Editing a minibinder against a DUF1653 protein

The target was a DUF1653 domain-containing protein from the cyanobacterium Leptolyngbya boryana NIES-2135, and the sequence used may represent just one domain of it. The site of interest was made of strands and neighbouring loops, with a mixture of nonpolar and charged side chains.

Target sequence: MQNFPKPGSVWFNNRQQKNYIVLGVVSPCAEIDDWEVLYRDEDWAEGQYRRRPLDEWHGTNRDGLPRFVVVTQAQ

The starting design was an 83-residue minibinder: METRRERVRRDFLESFREVARMIREARTDEELLEVAEENVRRNREIARRYGLEVKVREFPSGGYEVEMPEEVGLGEGRIEVAR

In silico complex, binder last:
């Protein structure tokens, strides 16, 4: 059903050509399957996080490619 | 006049907004874990205020899943943190 990326896993964004680290999966209000992936740049020096809906995380970008492709699975 | 259900829902949503802000401000995995723990404390306190219970599950990786009472209709919240 839900495919939650594991915290600590590394994913490649096809459009931006950058790696991102998943920090966790967050839902402040999950009444309707509205989960968000919390993530940051792999080479990050600042602690700012980004959020993206889980469905978008697993979706395709404007070029028809997977938006994120797993690079390293977390344990 | 606000019903009991609306008041309970408002209290939980207000807390979720504050927790979301805390997540944005956290700089480390340790701080994110502290936020996850605070979220559990807040949810339990609000639930207790109304004679309700929340279900809490701890993840092996760190963090918590919190399932709201069905009466509030908010479903489950989750903060799973890499460590």
């Amino acid at each position: 059903m839900q495919n939650f990326p594991k915290p600590g896993s590394v994913w490649f964004n096809n459009r931006q050509q950058k790696n991102y680290i998943v920090l966790g999966v967050v839902s402040p209000c999950a009444e309707i399957d509205d989960w968000e992936v919390l993530y940051r740049d792999e080479d990050w020096a600042e602690g700012q996080y980004r959020r993206r809906p889980l469905d978008e995380w697993h979706g395709t970008n404007r070029d028809g490619l997977p938006r994120f492709v797993v690079v390293t699975q977390a344990q | 006049m606000e019903t009991r259900r609306e008041r309970v829902r408002r209290d939980f949503l207000e807390s979720f907004r504050e927790v979301a802000r805390m997540i944005r401000e956290a700089r480390t995995d340790e701080e994110l874990l502290e936020v996850a723990e605070e979220n559990v404390r807040r949810n339990r306190e609000i639930a207790r205020r109304y004679g309700l219970e929340v279900k809490v599950r701890e993840f092996p990786s760190g963090g918590y899943e919190v399932e709201m009472p069905e009466e509030v209709g908010l479903g489950e919240g989750r903060i799973e943190v890499a460590r």

All structures and effects described here came from computation, and none from experiment. Each candidate was made from the current lead, meaning the best design so far, and compared with it. The starting design could not be placed reliably on the target, so its residues had no assignable contacts.

The first candidate changed Ala26 to Val in a binder loop. The predicted effect was a looser hold on the target. Valine adds a branch close to the backbone, which can restrict a loop, but with no dependable model of the complex, the cause stayed unknown. The edit was dropped.

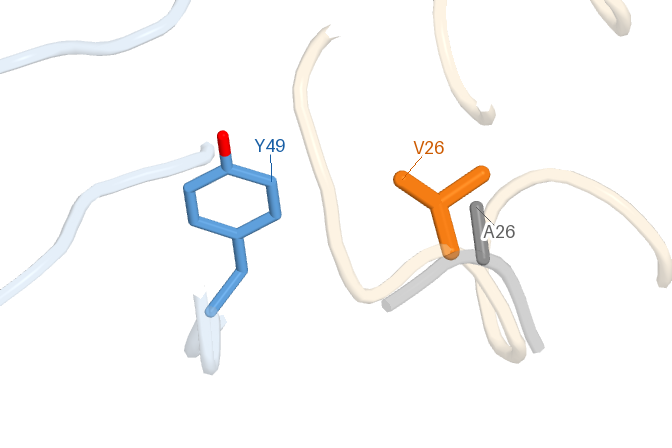
Binder Ala26 to Val near target Tyr49, with the old binder laid onto the new pose, the old side chain gray, the new one orange and target residues blue. Each close-up shows one of several predicted models, with close polar atoms joined by dashes; a bond that most other predictions lack is treated as absent in the text.

The next candidate changed Ile23 to Arg in the binder's first helix. Edited this way, the binder was expected to bind less strongly. Its position remained uncertain, though a long, charged side chain may have been a poor substitute for a compact, nonpolar one. Ile23 stayed.

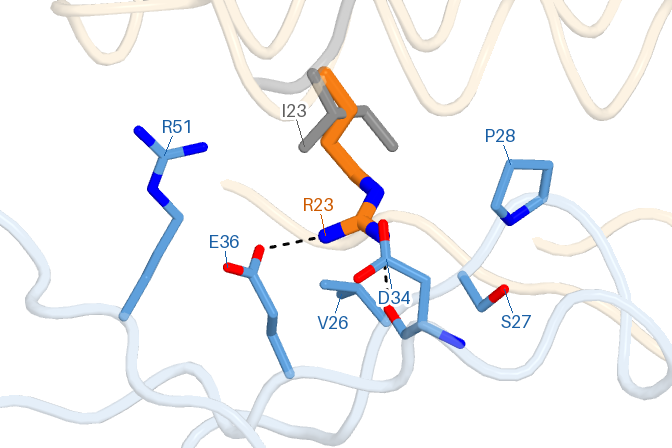
Binder Ile23 to Arg near target Val26, Pro28, Glu36 and Arg51, with the old binder laid onto the new pose.

Two binder edits then came together: Leu32 to Asn in the second helix and Ala82 to Leu near the chain's end. This variant roughly kept its predicted affinity. It still had no settled placement, so harmless edits could not be told apart from edits that cancelled each other. Neither was carried forward.

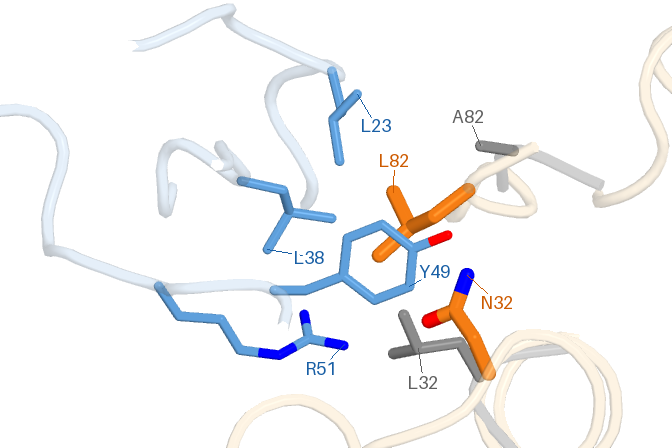
Binder Leu32 to Asn and Ala82 to Leu with target Leu23, Leu38, Tyr49 and Arg51, the old binder overlaid on the new pose.

Another candidate combined Glu76 to Lys, reversing a charge in a binder loop, with Arg78 to Tyr, putting an aromatic ring on the third strand. With these edits, the binder was predicted to grip the target worse. No trustworthy contacts emerged to implicate either one, and both were discarded.

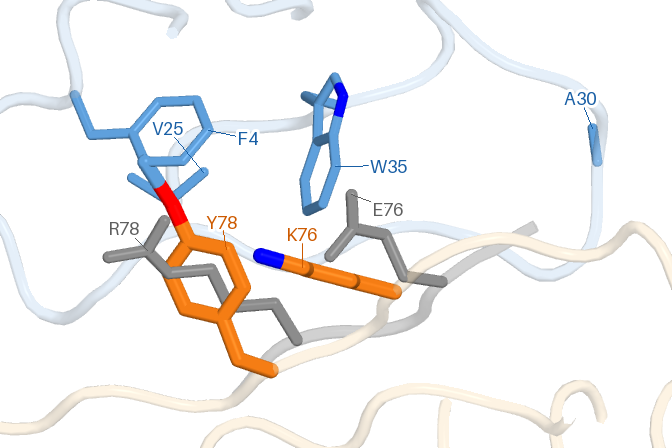
Binder Glu76 to Lys and Arg78 to Tyr with target Phe4, Val25, Ala30 and Trp35.

Next came Arg24 to Tyr in the binder's first helix, together with Ile79 to Val in its third strand. The modelled hold became looser. One edit removed a positive charge and the other trimmed a nonpolar side chain. Either could have mattered, but the complex was too uncertain to say, and the starting design remained the current lead.

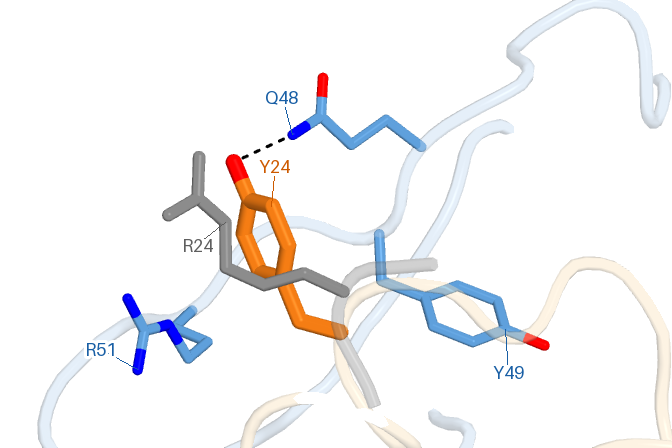
Binder Arg24 to Tyr near target Gln48, Tyr49 and Arg51.

Ile79 to Val was also paired with Ala26 to Tyr, which placed a large ring in the binder loop. The calculation predicted that this binder would bind less strongly, again without a reliable placement. Sharing Val79 with the previous candidate did not establish it as the cause, since it was never tried alone. The pair was set aside.

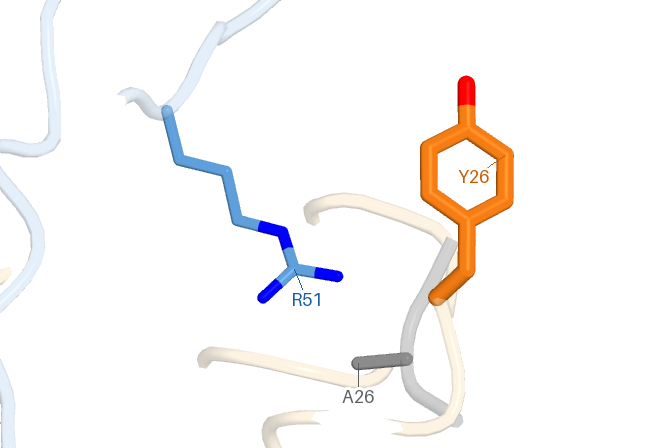
Binder Ala26 to Tyr near target Arg51, with the old binder superimposed on the new pose.

The following candidate changed Ala26 to Ser and Gly73 to Leu, both in binder loops. This variant lost predicted affinity and was dropped, with no clear interface to explain why. Valine, tyrosine and serine at position 26 had now all appeared in poorer candidates, although only valine had been tested by itself.

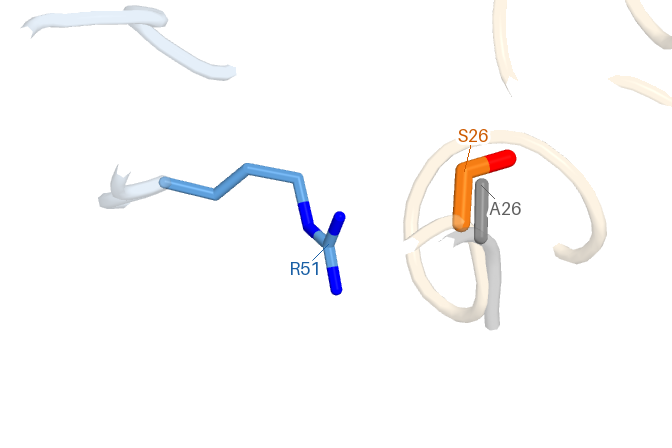
Binder Ala26 to Ser near target Arg51, with the old binder laid onto the new pose.

A single edit, Arg78 to Glu, reversed a charge on the binder's third strand. With it, the computed grip was worse. Both replacements tried here removed a positive charge, which hinted that the charge or arginine's long reach was useful, but no dependable contacts supported either reading. Arg78 was retained.

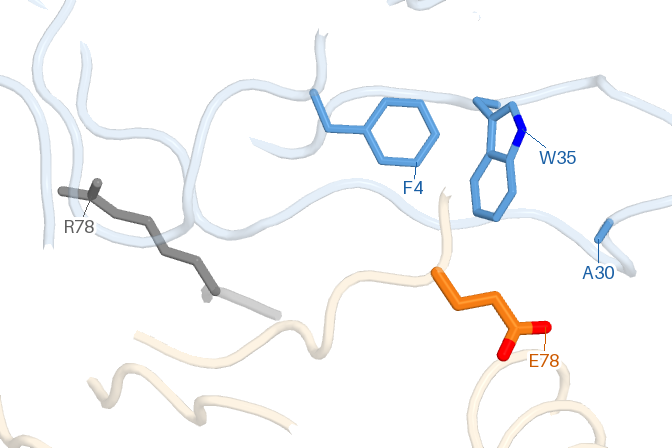
Binder Arg78 to Glu near target Phe4, Ala30 and Trp35, with the old binder overlaid on the new pose.

On the same strand, Glu80 to Asp shortened a side chain while preserving its negative charge. The predicted hold was neither clearly tighter nor looser. This conservative edit left the binder without a defined place on the target, and it was not adopted.

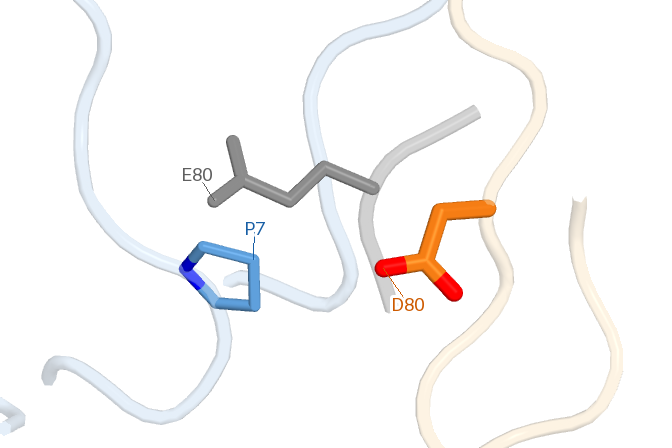
Binder Glu80 to Asp near target Pro7.

The next candidate changed Asp29 to Leu and Asn39 to Trp, replacing two polar residues in the binder's second helix. So edited, the binder was predicted to bind far more strongly, and it became the current lead.

It now took up a well-defined position. Binder Leu29 rested against target Leu23, Gly47 and Tyr49, while binder Trp39 lay against target Pro28 and formed a hydrogen bond to its backbone. Leucine probably suited its largely nonpolar patch better than aspartate, whose charge is costly to remove from water. Tryptophan offers both a broad face for a proline ring and an NH group for hydrogen bonding. Because the edits arrived together, neither could take the credit alone.

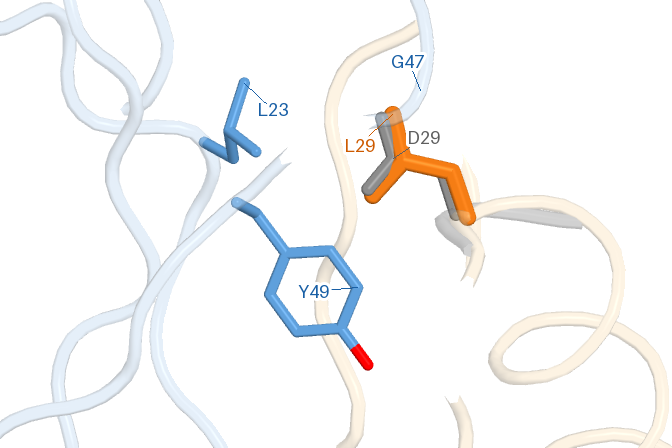
Binder Asp29 to Leu with target Leu23, Gly47 and Tyr49, the old binder laid onto the new pose.

In this new background, Val72 to Ser altered a binder loop residue that made no consistent contact with the target. The variant suffered a large loss of predicted affinity and could no longer be placed reliably. Direct contacts did not explain this. Valine may have supported the binder's own fold in a way that small, polar serine could not, and it was kept.

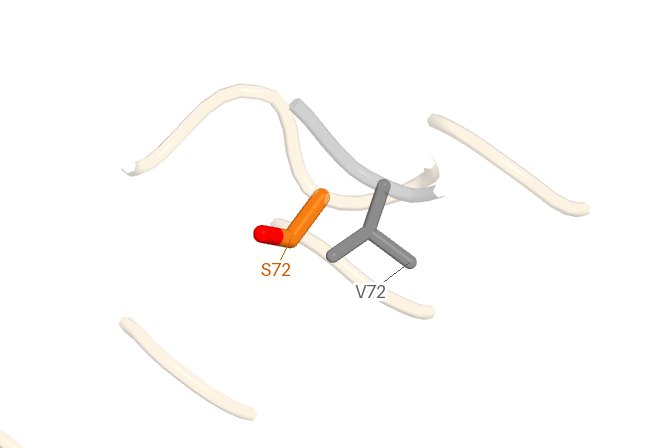
Binder Val72 to Ser, with no target residue close enough to be drawn.

Gly77 to Pro was then combined with Ala82 to Leu. Binder Gly77, in the third strand, had only grazed target Ser27, Pro28, Cys29 and Trp35. Binder Ala82 had touched target Leu23 and shared a backbone hydrogen bond with it. With both edits, the binder was expected to grip worse, so the current lead stood.

Pro77 sat against target Pro28 and Cys29, and Leu82 kept the old contacts while reaching target Pro7 and Gly8. Elsewhere, binder Arg9 and Ile23 gained interactions, but binder Val19, Leu29 and Leu32 lost their packing against target Pro28, Gly47 and Tyr49, respectively. Proline often distorts strands and may have shifted the fit, although its effect was not isolated. New contacts around an edit did not guarantee a better interface.

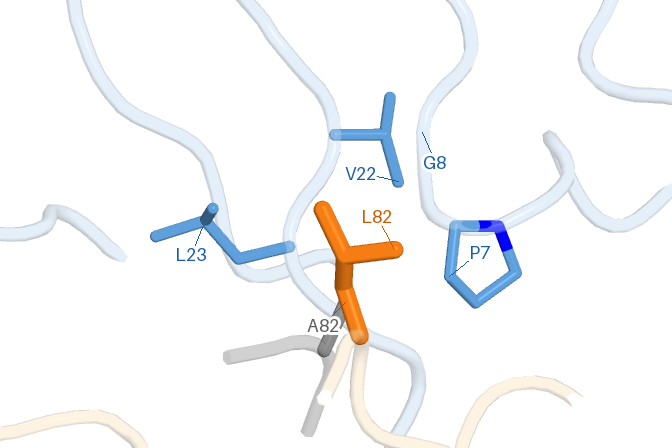
Binder Ala82 to Leu with target Pro7, Gly8, Val22 and Leu23.

Another candidate changed Arg24 to Glu and Leu74 to Glu. Binder Arg24 had leaned on target Arg51 and hydrogen-bonded to it through its own backbone, while binder Leu74 had rested on target Cys29. The predicted hold was far looser, and both edits were rejected.

Glu24 preserved the contacts with target Arg51, but Glu74 left Cys29 and only brushed Ala30. Losing that nonpolar contact was one plausible cause. Added negative charge facing a site that contained target Glu31 and Asp33 was another, and the paired edits could not separate them.

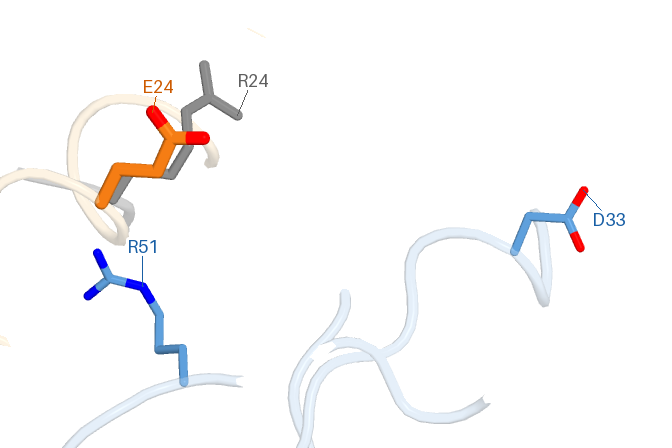
Binder Arg24 to Glu near target Asp33 and Arg51.

Ile23 to Phe enlarged a binder helix residue that had nestled against target Pro28. With this substitution, the binder was predicted to bind far less strongly, and its placement became uncertain. Taken with the earlier arginine edit, this suggested that the position needed isoleucine's compact shape, and that being nonpolar was not enough. Ile23 stayed.

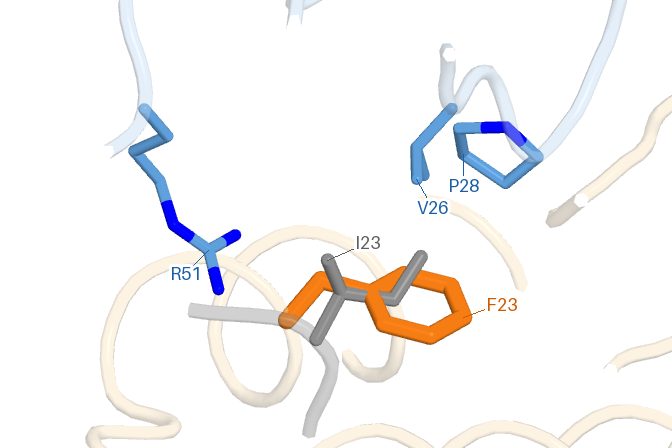
Binder Ile23 to Phe near target Val26, Pro28 and Arg51.

Gly75 to Pro changed a binder loop residue that had no persistent contact with the target. This variant gained predicted affinity and became the current lead.

Pro75 lay against target Cys29, Ala30 and Glu31. Its ring probably supplied packing surface that glycine lacked, and may also have stiffened the loop. The first helix adjusted too: binder Arg9 formed a salt bridge with target Glu31, and binder Arg17 and Ala20 met target Ile32 and Asp33, respectively. In exchange, binder Leu13 left target Ile32, binder Phe16 left target Pro28, and the backbone of binder Arg24 lost its hydrogen bond to target Arg51.

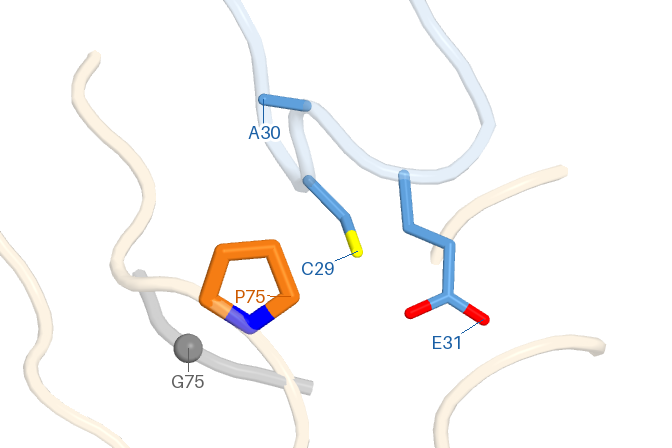
Binder Gly75 to Pro with target Cys29, Ala30 and Glu31.

The next candidate paired Arg17 to Leu with Leu29 to Phe. Binder Arg17 had touched target Ile32, and binder Leu29 had contacted target Leu23, Gly47 and Tyr49, with a backbone hydrogen bond to Gly47. With these edits, the modelled grip was worse.

Leu17 still touched Ile32, and Phe29 kept the contacts with Leu23 and Gly47 but lost Tyr49. The flat, larger ring may have fitted that patch less well than leucine, though removing the charge at position 17 could also have contributed. Neither edit was kept.

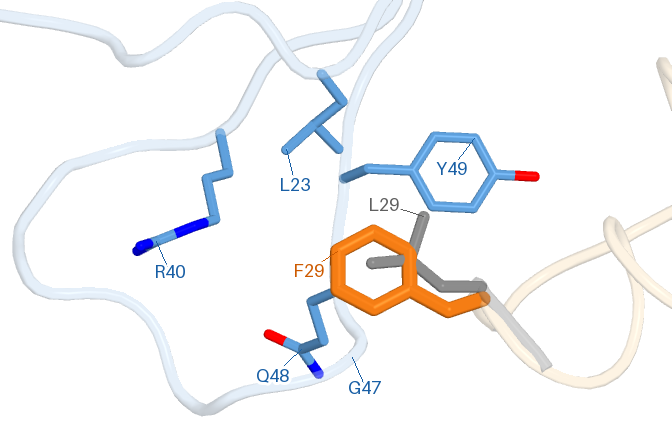
Binder Leu29 to Phe with target Leu23, Arg40, Gly47, Gln48 and Tyr49.

Arg27 to Asn replaced a binder loop residue that had only skimmed target Gly47 and Tyr49. The predicted hold was about the same. Asn27 made just a glancing contact with Tyr49, suggesting that neither side chain contributed much at this position. The current lead was unchanged.

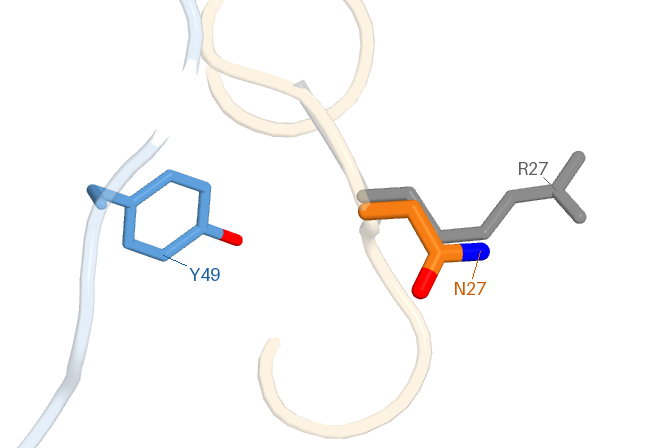
Binder Arg27 to Asn near target Tyr49.

Glu80 to Asn altered the binder's third strand, where Glu80 had rested against target Pro7 and Gly24 and shared a backbone hydrogen bond with target Val25. The edited binder was expected to bind less strongly and was not adopted.

Asn80 made only faint contact with target Pro7 and the stretch from Leu23 to Val26. The hydrogen bond was gone, and binder Ile79 lost its packing against target Val26. The shorter, neutral side chain probably loosened the pairing between the strands, as asparagine tends to suit strands poorly. The similarly short aspartate had made little difference earlier, but in a design with no defined interface to disturb.

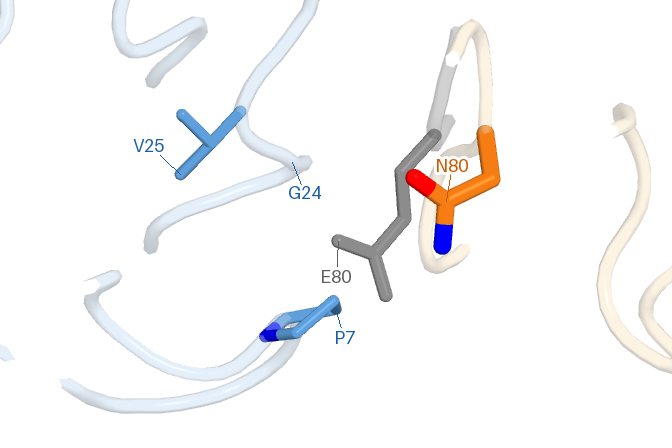
Binder Glu80 to Asn with target Pro7, Gly24 and Val25.

The best design overall carried Asp29 to Leu, Asn39 to Trp and Gly75 to Pro. It had a confidently modelled interface and was predicted to bind far better than the starting design.

Final sequence: METRRERVRRDFLESFREVARMIREARTLEELLEVAEEWVRRNREIARRYGLEVKVREFPSGGYEVEMPEEVGLPEGRIEVAR

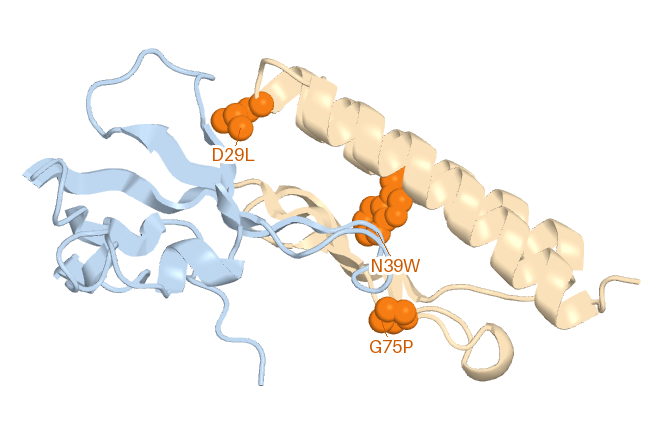
The whole final complex, with the target pale blue, the binder pale orange and the side chains that differ from the start as orange spheres.

The predictions favored a binder that covered the target's nonpolar patches with side chains of fitting size. Binder Leu29 met target Leu23, Gly47 and Tyr49, while binder Val19, Ile23 and Trp39 gathered around target Pro28. Rigid Pro75 and aromatic Phe16 on the binder covered the target loop from Cys29 to Ile32. Positive side chains complemented that loop's acids, with binder Arg9 bridging to target Glu31 and binder Arg24 to target Asp33, despite the like charge of target Arg51 nearby.

The favored interface also paired the two backbones, joining binder Arg78, Glu80 and Ala82 to target Ser27, Val25 and Leu23, respectively. Long side chains at binder positions 78 and 80 added packing, as did Ile79 against target Val26. The predictions argued against arginine or phenylalanine at binder position 23, serine at 72 and asparagine at 80. With less certainty, because the edits were paired or the complex was unresolved, they also discouraged larger residues at 26, phenylalanine at 29, proline within the strand at 77, and negative charge at 24, 74 or 78.